The starting design is a 77-residue minibinder of four helices, set against a DUF262 domain-containing protein from Bacillota. Every structure and binding outcome described here is a computed prediction, and none has been measured.

Target sequence: MSNMQLDYTDITDIFKEKLKIENIVKKISSIFLNPRYANKIDYKPYFQRNYVWDEEKATYFIESILLGTEVPPLVLFQTRDKNEVIDGRQRYETIERFLNDKLVLKEKGLHSLKLLSGKKYSQLDESTRELFEETRVRILQFNVVDEPKLDDDKEDKKRNFSEI

Starting binder sequence: ESRREKVLRYLRILFKIFADEGYTPEQAAMILRAVARRLGPKKFRKYLKDIGLDLSEDEIKEFIDILNSDDVIEKVQ

A model of the two together, with the target as the first chain:
């Protein structure tokens, strides 16, 4: 039972003071190929599920980008030093792996661009690489002002919330 | 008021705040889930309490379960 008697306006004002949200749009090149930005990303925070996409699903995702499908937003939590990926680890890590030639496109994951089967990023022609790099990704980033303190914060953060 | 009714009322308050700020219900769910996930249930409960939404330990568990459910948007309408 709440002992506070706040009206809706008071709740709204406090909520907006304690949660800061930014919506930004960045090219894949700006996120992954700009070291100043990329080095601040932590896409493996301890409460995230591991990377689980197989090569077929990863290939399908890369193809969808090349076909102009909008990438679902990445959700980042801002700390002083790092931007933690809260949602979108699979997507983030797939793009990162592809840009670093760690993903070979598989025939079974390609539905339209079958001619790319067997190719790594560096083996794509320049226009195709440019198309991929110029794809825009929405980023929702937030921070919690005056984050609450806990006696056993480390244990609480280890509890799992499945990636949706 | 039952526990479930209280939990739904608090969820509706938060979704209304996002709606008044121009977010879709889908965006509100995505944001709230991310905040709950990043803070964990104990910090999230305290965060909600600080803004005036006081939930017991059992209520915060139900709140998060409903928030993460596929039909959260239907439930908060």
């Amino acid at each position: 039972m709440s002992n506070m008697q706040l009206d809706y306006t008071d709740i709204t004002d406090i909520f907006k003071e304690k949660l800061k949200i930014e919506n930004i749009v960045k090219k894949i090149s700006s996120i992954f190929l700009n070291p100043r930005y990329a080095n601040k990303i932590d896409y493996k925070p301890y409460f995230q599920r591991n990377y689980v996409w197989d090569e077929e699903k990863a290939t399908y995702f890369i193809e969808s980008i090349l076909l102009g499908t909008e990438v679902p937003p990445l959700v980042l939590f801002q700390t002083r030093d790092k931007n933690e990926v809260i949602d979108g680890r699979q997507r983030y890590e797939t793009i990162e792996r592809f840009l670093n030639d760690k993903l070979v496109l598989k025939e079974k994951g390609l539905h339209s661009l079958k001619l790319l089967s067997g190719k790594k990023y560096s083996q794509l022609d320049e226009s195709t690489r440019e198309l991929f790099e110029e794809t825009r990704v929405r980023i929702l980033q937030f921070n919690v002002v005056d984050e609450p303190k806990l006696d056993d914060d480390k244990e609480d953060k280890k509890r799992n919330f499945s990636e949706i | 008021e039952s526990r479930r009714e209280k939990v739904l009322r608090y969820l509706r308050i938060l979704f209304k705040i996002f709606a008044d700020e121009g977010y879709t219900p889908e965006q509100a769910a995505m944001i709230l889930r991310a905040v709950a996930r990043r803070l964990g249930p104990k910090k999230f409960r305290k965060y909600l309490k600080d803004i005036g939404l006081d939930l017991s330990e059992d209520e915060i568990k139900e709140f998060i379960d409903i928030l993460n459910s596929d039909d959260v948007i239907e439930k908060v309408q």

The binder's first helix lies along a target helix bearing Y8, T12, F15 and K16. Its second crosses hydrophobic strand residues of the target, including F77, I86 and F142, and its third meets the target loop around E147 to L150. Below, target residues are always identified as such, and all others are the binder's. Each mutant is made from and compared with the current lead, initially the starting design.

The first mutant combines K42R and K43Y in helix 3. Both lysines touch target L150, with K42 forming a salt bridge to target D152 and K43 to target E147 and D153. Predicted binding is weaker. R42 pairs with target D156, while Y43 rests on target P148 and forms no salt bridge. Removing a positive charge beside this acidic stretch may be the cost, although the two mutations are not separated.

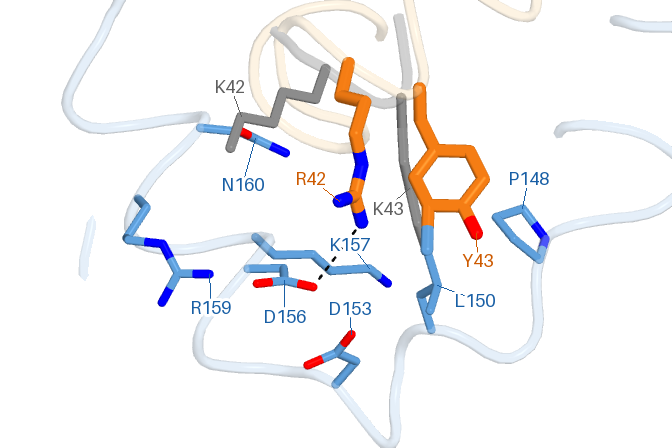
K43Y and K42R, with old side chains in gray, new ones in orange, and target residues including P148, D153 and D156 in blue. In every panel, a dashed line is a polar contact in that particular model; the discussion ignores those that don't recur across predictions.

Y47W enlarges a helix 3 ring that contacts target K18, V144 and P148, while K61R alters a helix 4 residue outside the interface. The mutant ranks higher and becomes the current lead. W47 keeps the tyrosine's partners and adds target F15 and L19. The broader indole plausibly covers this hydrophobic patch better, though a contribution from R61 cannot be excluded.

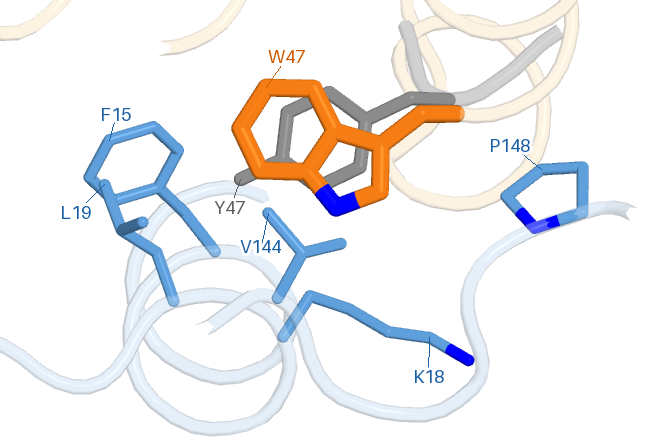
Y47W among target F15, K18, L19, V144 and P148.

In helix 1, K16L, F18M and E21A replace a lysine against target Y8, a ring against target F15 and I21, and a glutamate paired with target K16. Predicted binding is essentially unchanged, and the mutations are not kept. L16 and M18 preserve the earlier contacts, whereas A21 gives up the salt bridge, which seems dispensable in this combination.

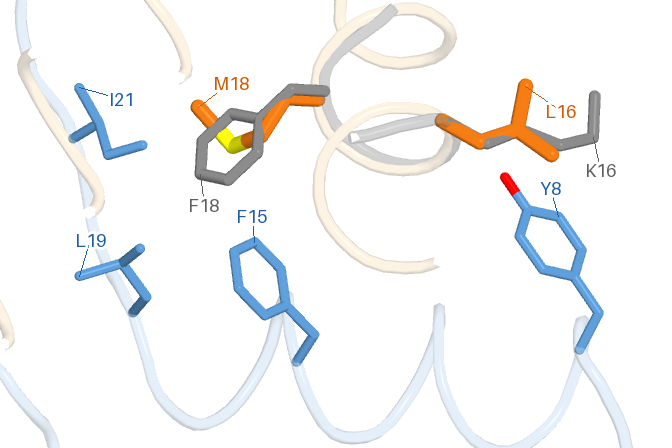
F18M and K16L beside target Y8, F15, L19 and I21.

M30L exchanges a helix 2 methionine that leans on target V75. This mutation is predicted to boost binding and is carried forward. L30 meets target P73 and L140, and A34 takes over the contact with target V75. The branched, less flexible leucine may seat the helix more snugly on this nonpolar surface.

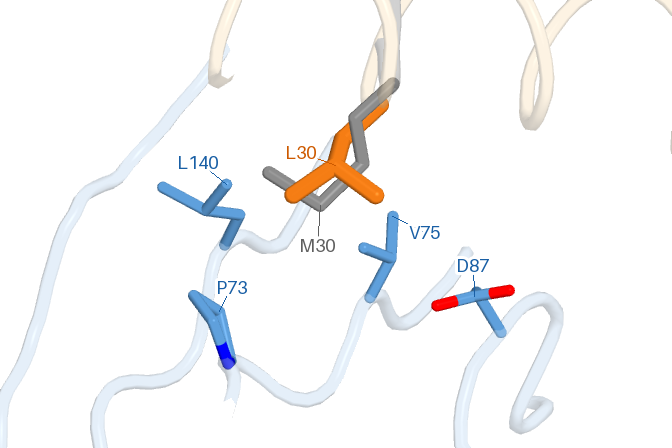
M30L with target P73, V75, D87 and L140.

L14F and R37K come together. In the current lead, L14 touches target F15, and R37 contacts target I86 and F161 and pairs with target D87. The mutant ranks about level and is set aside. F14 still meets target F15, and K37 retains the arginine's contacts, including a hydrogen bond to the target I86 backbone, except for the salt bridge, which apparently adds little.

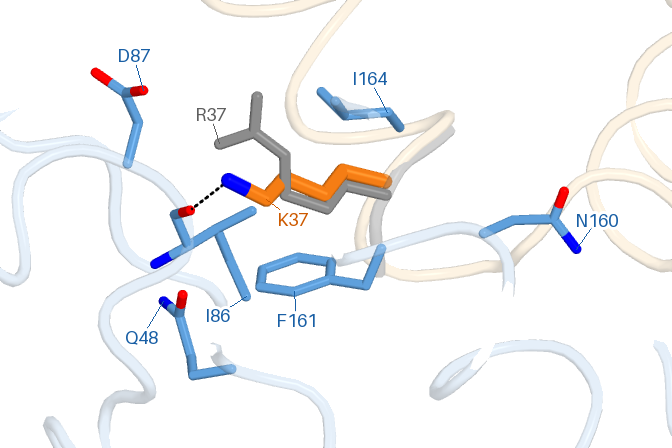
R37K near target I86, D87 and F161.

Another mutant carries L30G, G40P and K43G. L30 lies against target P73 and L140, the loop residue G40 only skims the target, and K43 engages the target's E147 to D153 segment. Predicted binding is far weaker. The binder shifts, F18 and I31 lose target I21, and the three new residues make little or no contact. Lost side chains, flexible glycines within helices and a constrained loop could all contribute.

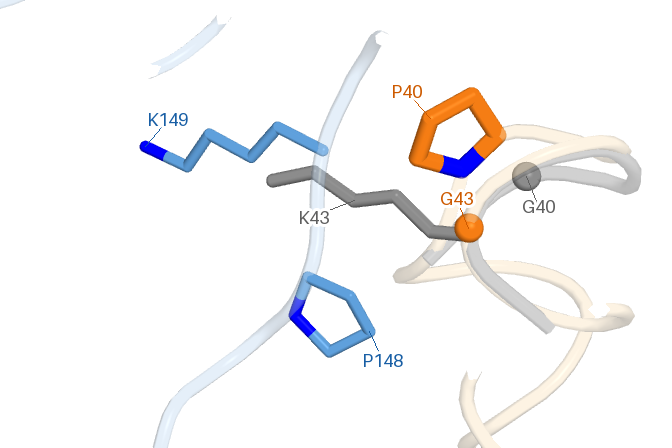
K43G and G40P near target P148 and K149, with the old binder superimposed on the new pose.

I17V trims one carbon from a helix 1 side chain nestled among target Y8, T12 and F15. It scores below the current lead. Valine keeps the same partners, so the local contacts do not explain the drop. However, L30, A34 and L39 lose target P73, V75 and V144 respectively, suggesting that isoleucine's bulk helps position the neighboring helix.

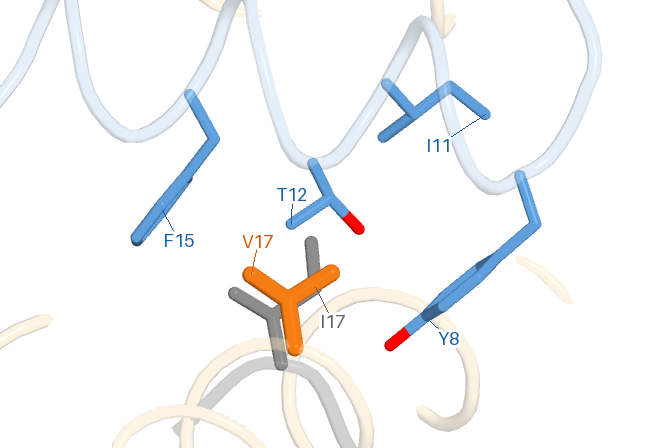
I17V against target Y8, I11, T12 and F15.

E21K reverses the charge of the residue paired with target K16. The change is predicted to destabilize the complex greatly. K21 hardly reaches that lysine, and I17 loses target T12. Since alanine is tolerated here in an earlier combination, repulsion between positive charges is a likelier cause than the missing salt bridge alone.

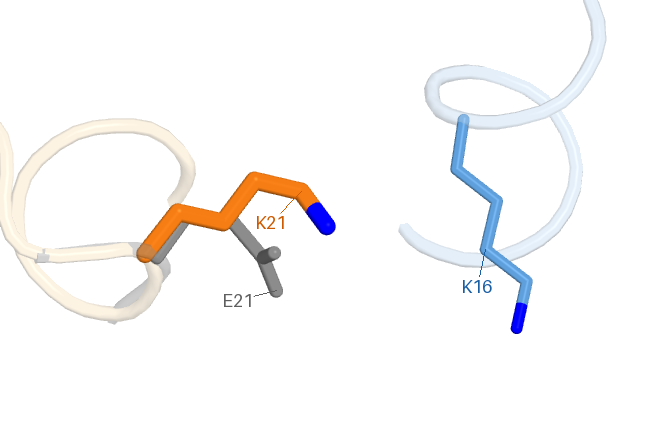
E21K opposite target K16.

E26R, R38H and I60V are introduced together. E26 and I60 have no lasting target partners, whereas R38, in helix 2, contacts target F47, F77 and I86, pairs with target E84 and E147, and sits near the like-charged target K157. Predicted binding is stronger, and all three mutations enter the current lead. R26 forms a salt bridge with target D87, while H38 touches target F77 and T79 and hydrogen-bonds to target E147. Y23 also gains a hydrogen bond to target N23. The new ion pair and relief of repulsion are both plausible causes, but neither is isolated.

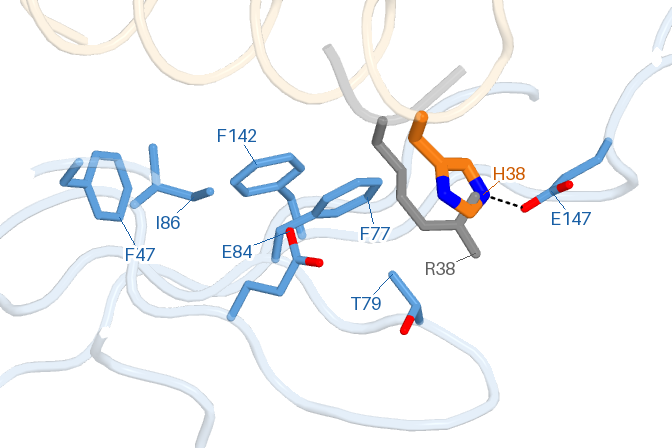
R38H among target F77, T79, E84 and E147.

E1R, L14F and A34Q alter the unengaged N-terminus, the leucine beside target F15, and an alanine facing target F77, I86 and F142. The ranking hardly moves, so the current lead stands. F14 and Q34 keep their predecessors' partners, suggesting room for larger side chains but no reward for them.

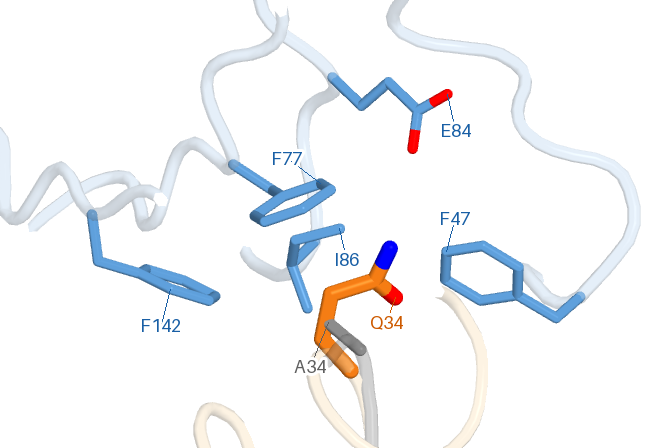
A34Q facing target F77, I86 and F142.

F18Y, E21Y and Y23K remodel the end of helix 1 and the following loop. F18 touches target F15 and I21, E21 pairs with target K16, and Y23 contacts target I21, N23 and L140. This mutant ranks far lower. Both new tyrosines still contact the target, but the salt bridge is gone and K23 keeps only target L140. Losing the ring and hydrogen bond of Y23 may matter, as may placing a hydroxyl in the nonpolar surroundings of position 18.

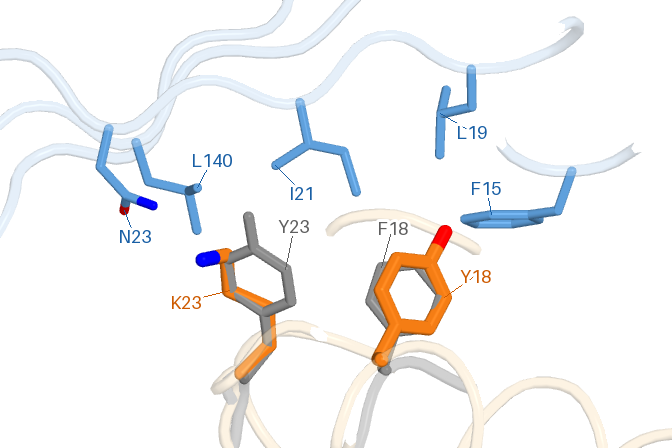
F18Y and Y23K with target F15, I21, N23 and L140.

P41F replaces a helix 3 proline that makes no persistent contact in the current lead. Predicted binding stays much the same, and proline is retained. The phenylalanine also finds no stable partner, so its hydrophobic surface presumably goes unused.

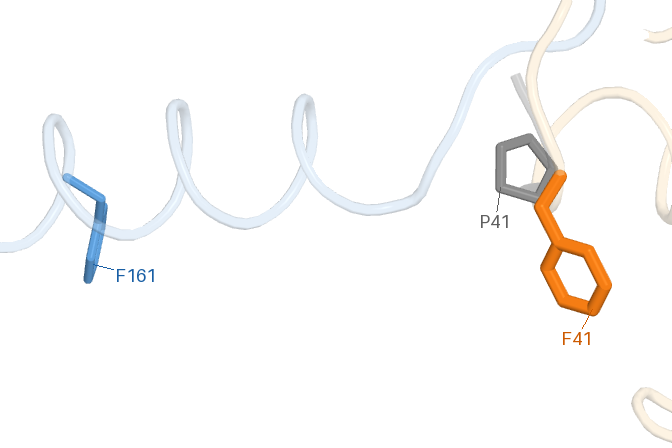
P41F shown with target F161.

K16R, H38K and K42R change residues that contact, in turn, target Y8, target F77, T79 and E147, and target L150. The mutant scores on a par with the current lead and is not adopted. R16 behaves like the lysine, and K38 loses target E147, while R42 and K43 gain salt bridges to target D152 and E147 respectively. These changes may cancel, or each may be small.

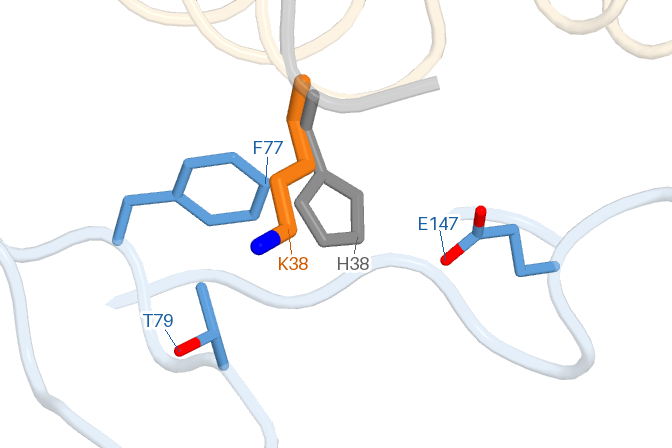
H38K beside target F77, T79 and E147.

V35L lengthens a helix 2 side chain resting on target F142 and V144. It has no clear effect on predicted binding, and valine stays. L35 keeps only target V144, and A34 loses target F77 while W47 gains target L19, so the extra bulk seems merely to redistribute contacts.

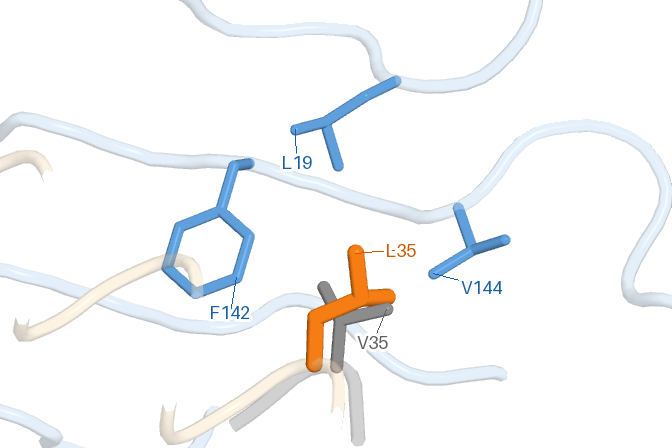
V35L with target L19, F142 and V144.

Y10W enlarges a helix 1 residue with no regular target partner. The mutant ranks alongside the current lead without replacing it. W10 does reach target I11, but this contact is perhaps too peripheral to count.

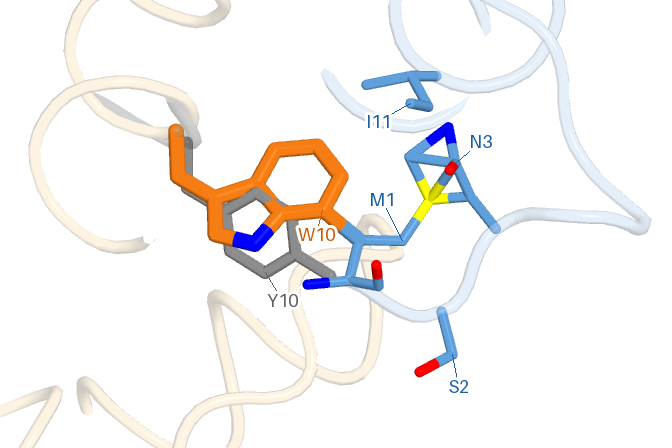
Y10W near target M1, S2, N3 and I11.

R37A, L39P and D50S are made together. L39, at the end of helix 2, contacts target E147 and P148, while R37 only grazes target Y46, and D50 target I14 and K18. The combination is predicted to diminish binding. A37 and P39 hold no contacts, S50 remains marginal, and H38 switches its hydrogen bond from target E147 to target E84. Proline, which lacks a backbone amide hydrogen, may distort the helix end, though its effect is not isolated.

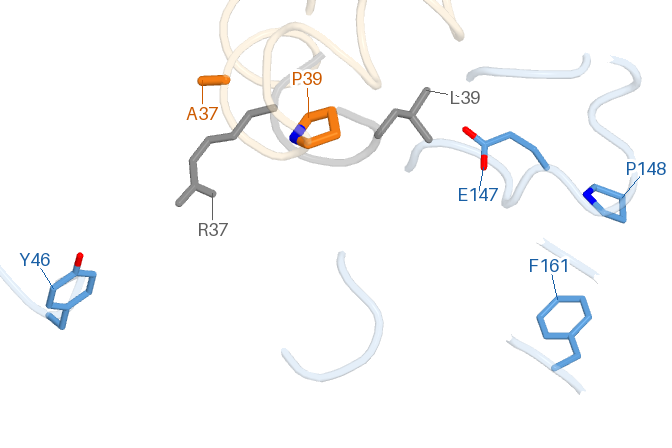
L39P and R37A with target Y46, E147, P148 and F161.

The best design overall carries E26R, M30L, R38H, Y47W, I60V and K61R. It ranks far higher than the starting design, and its interface is predicted with confidence.

Final binder sequence: ESRREKVLRYLRILFKIFADEGYTPRQAALILRAVARHLGPKKFRKWLKDIGLDLSEDEVREFIDILNSDDVIEKVQ

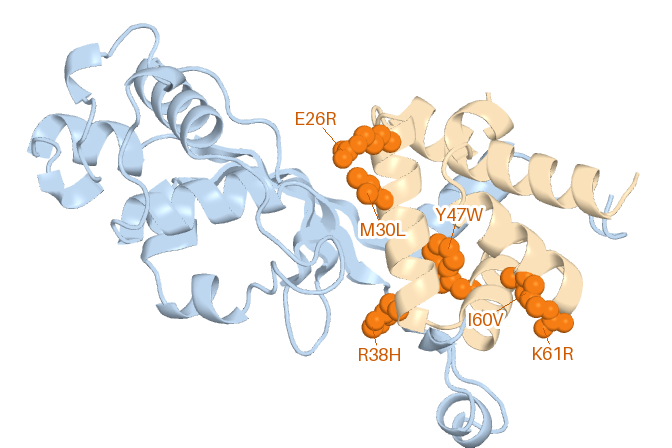
The final complex, with the target in pale blue, the binder in pale orange and side chains that differ from the start as orange spheres.

Against this target, the predictions favor broad hydrophobic cover of the helix bearing target Y8 and F15, supplied by I13, L14, I17, F18, W47 and I51. Isoleucine is preferred to valine at 17, and tryptophan at 47 belongs to a favored pair of mutations. Over the target's strands, L30, I31, A34 and V35 form a second nonpolar face, with leucine preferred to methionine at 30 and some latitude in size at 34 and 35. Around these patches, the favored design places Y23 by target N23, R26 by target D87 and H38 by target E147, although none is tested alone.

The predictions most clearly disfavor a positive charge at 21, opposite target K16. On the evidence of combined mutations, they also argue for keeping Y23 and K43, and for avoiding glycine or proline at the helical positions 30, 39 and 43. Extra aromatic bulk at 10, 14 or 41 brings no predicted gain.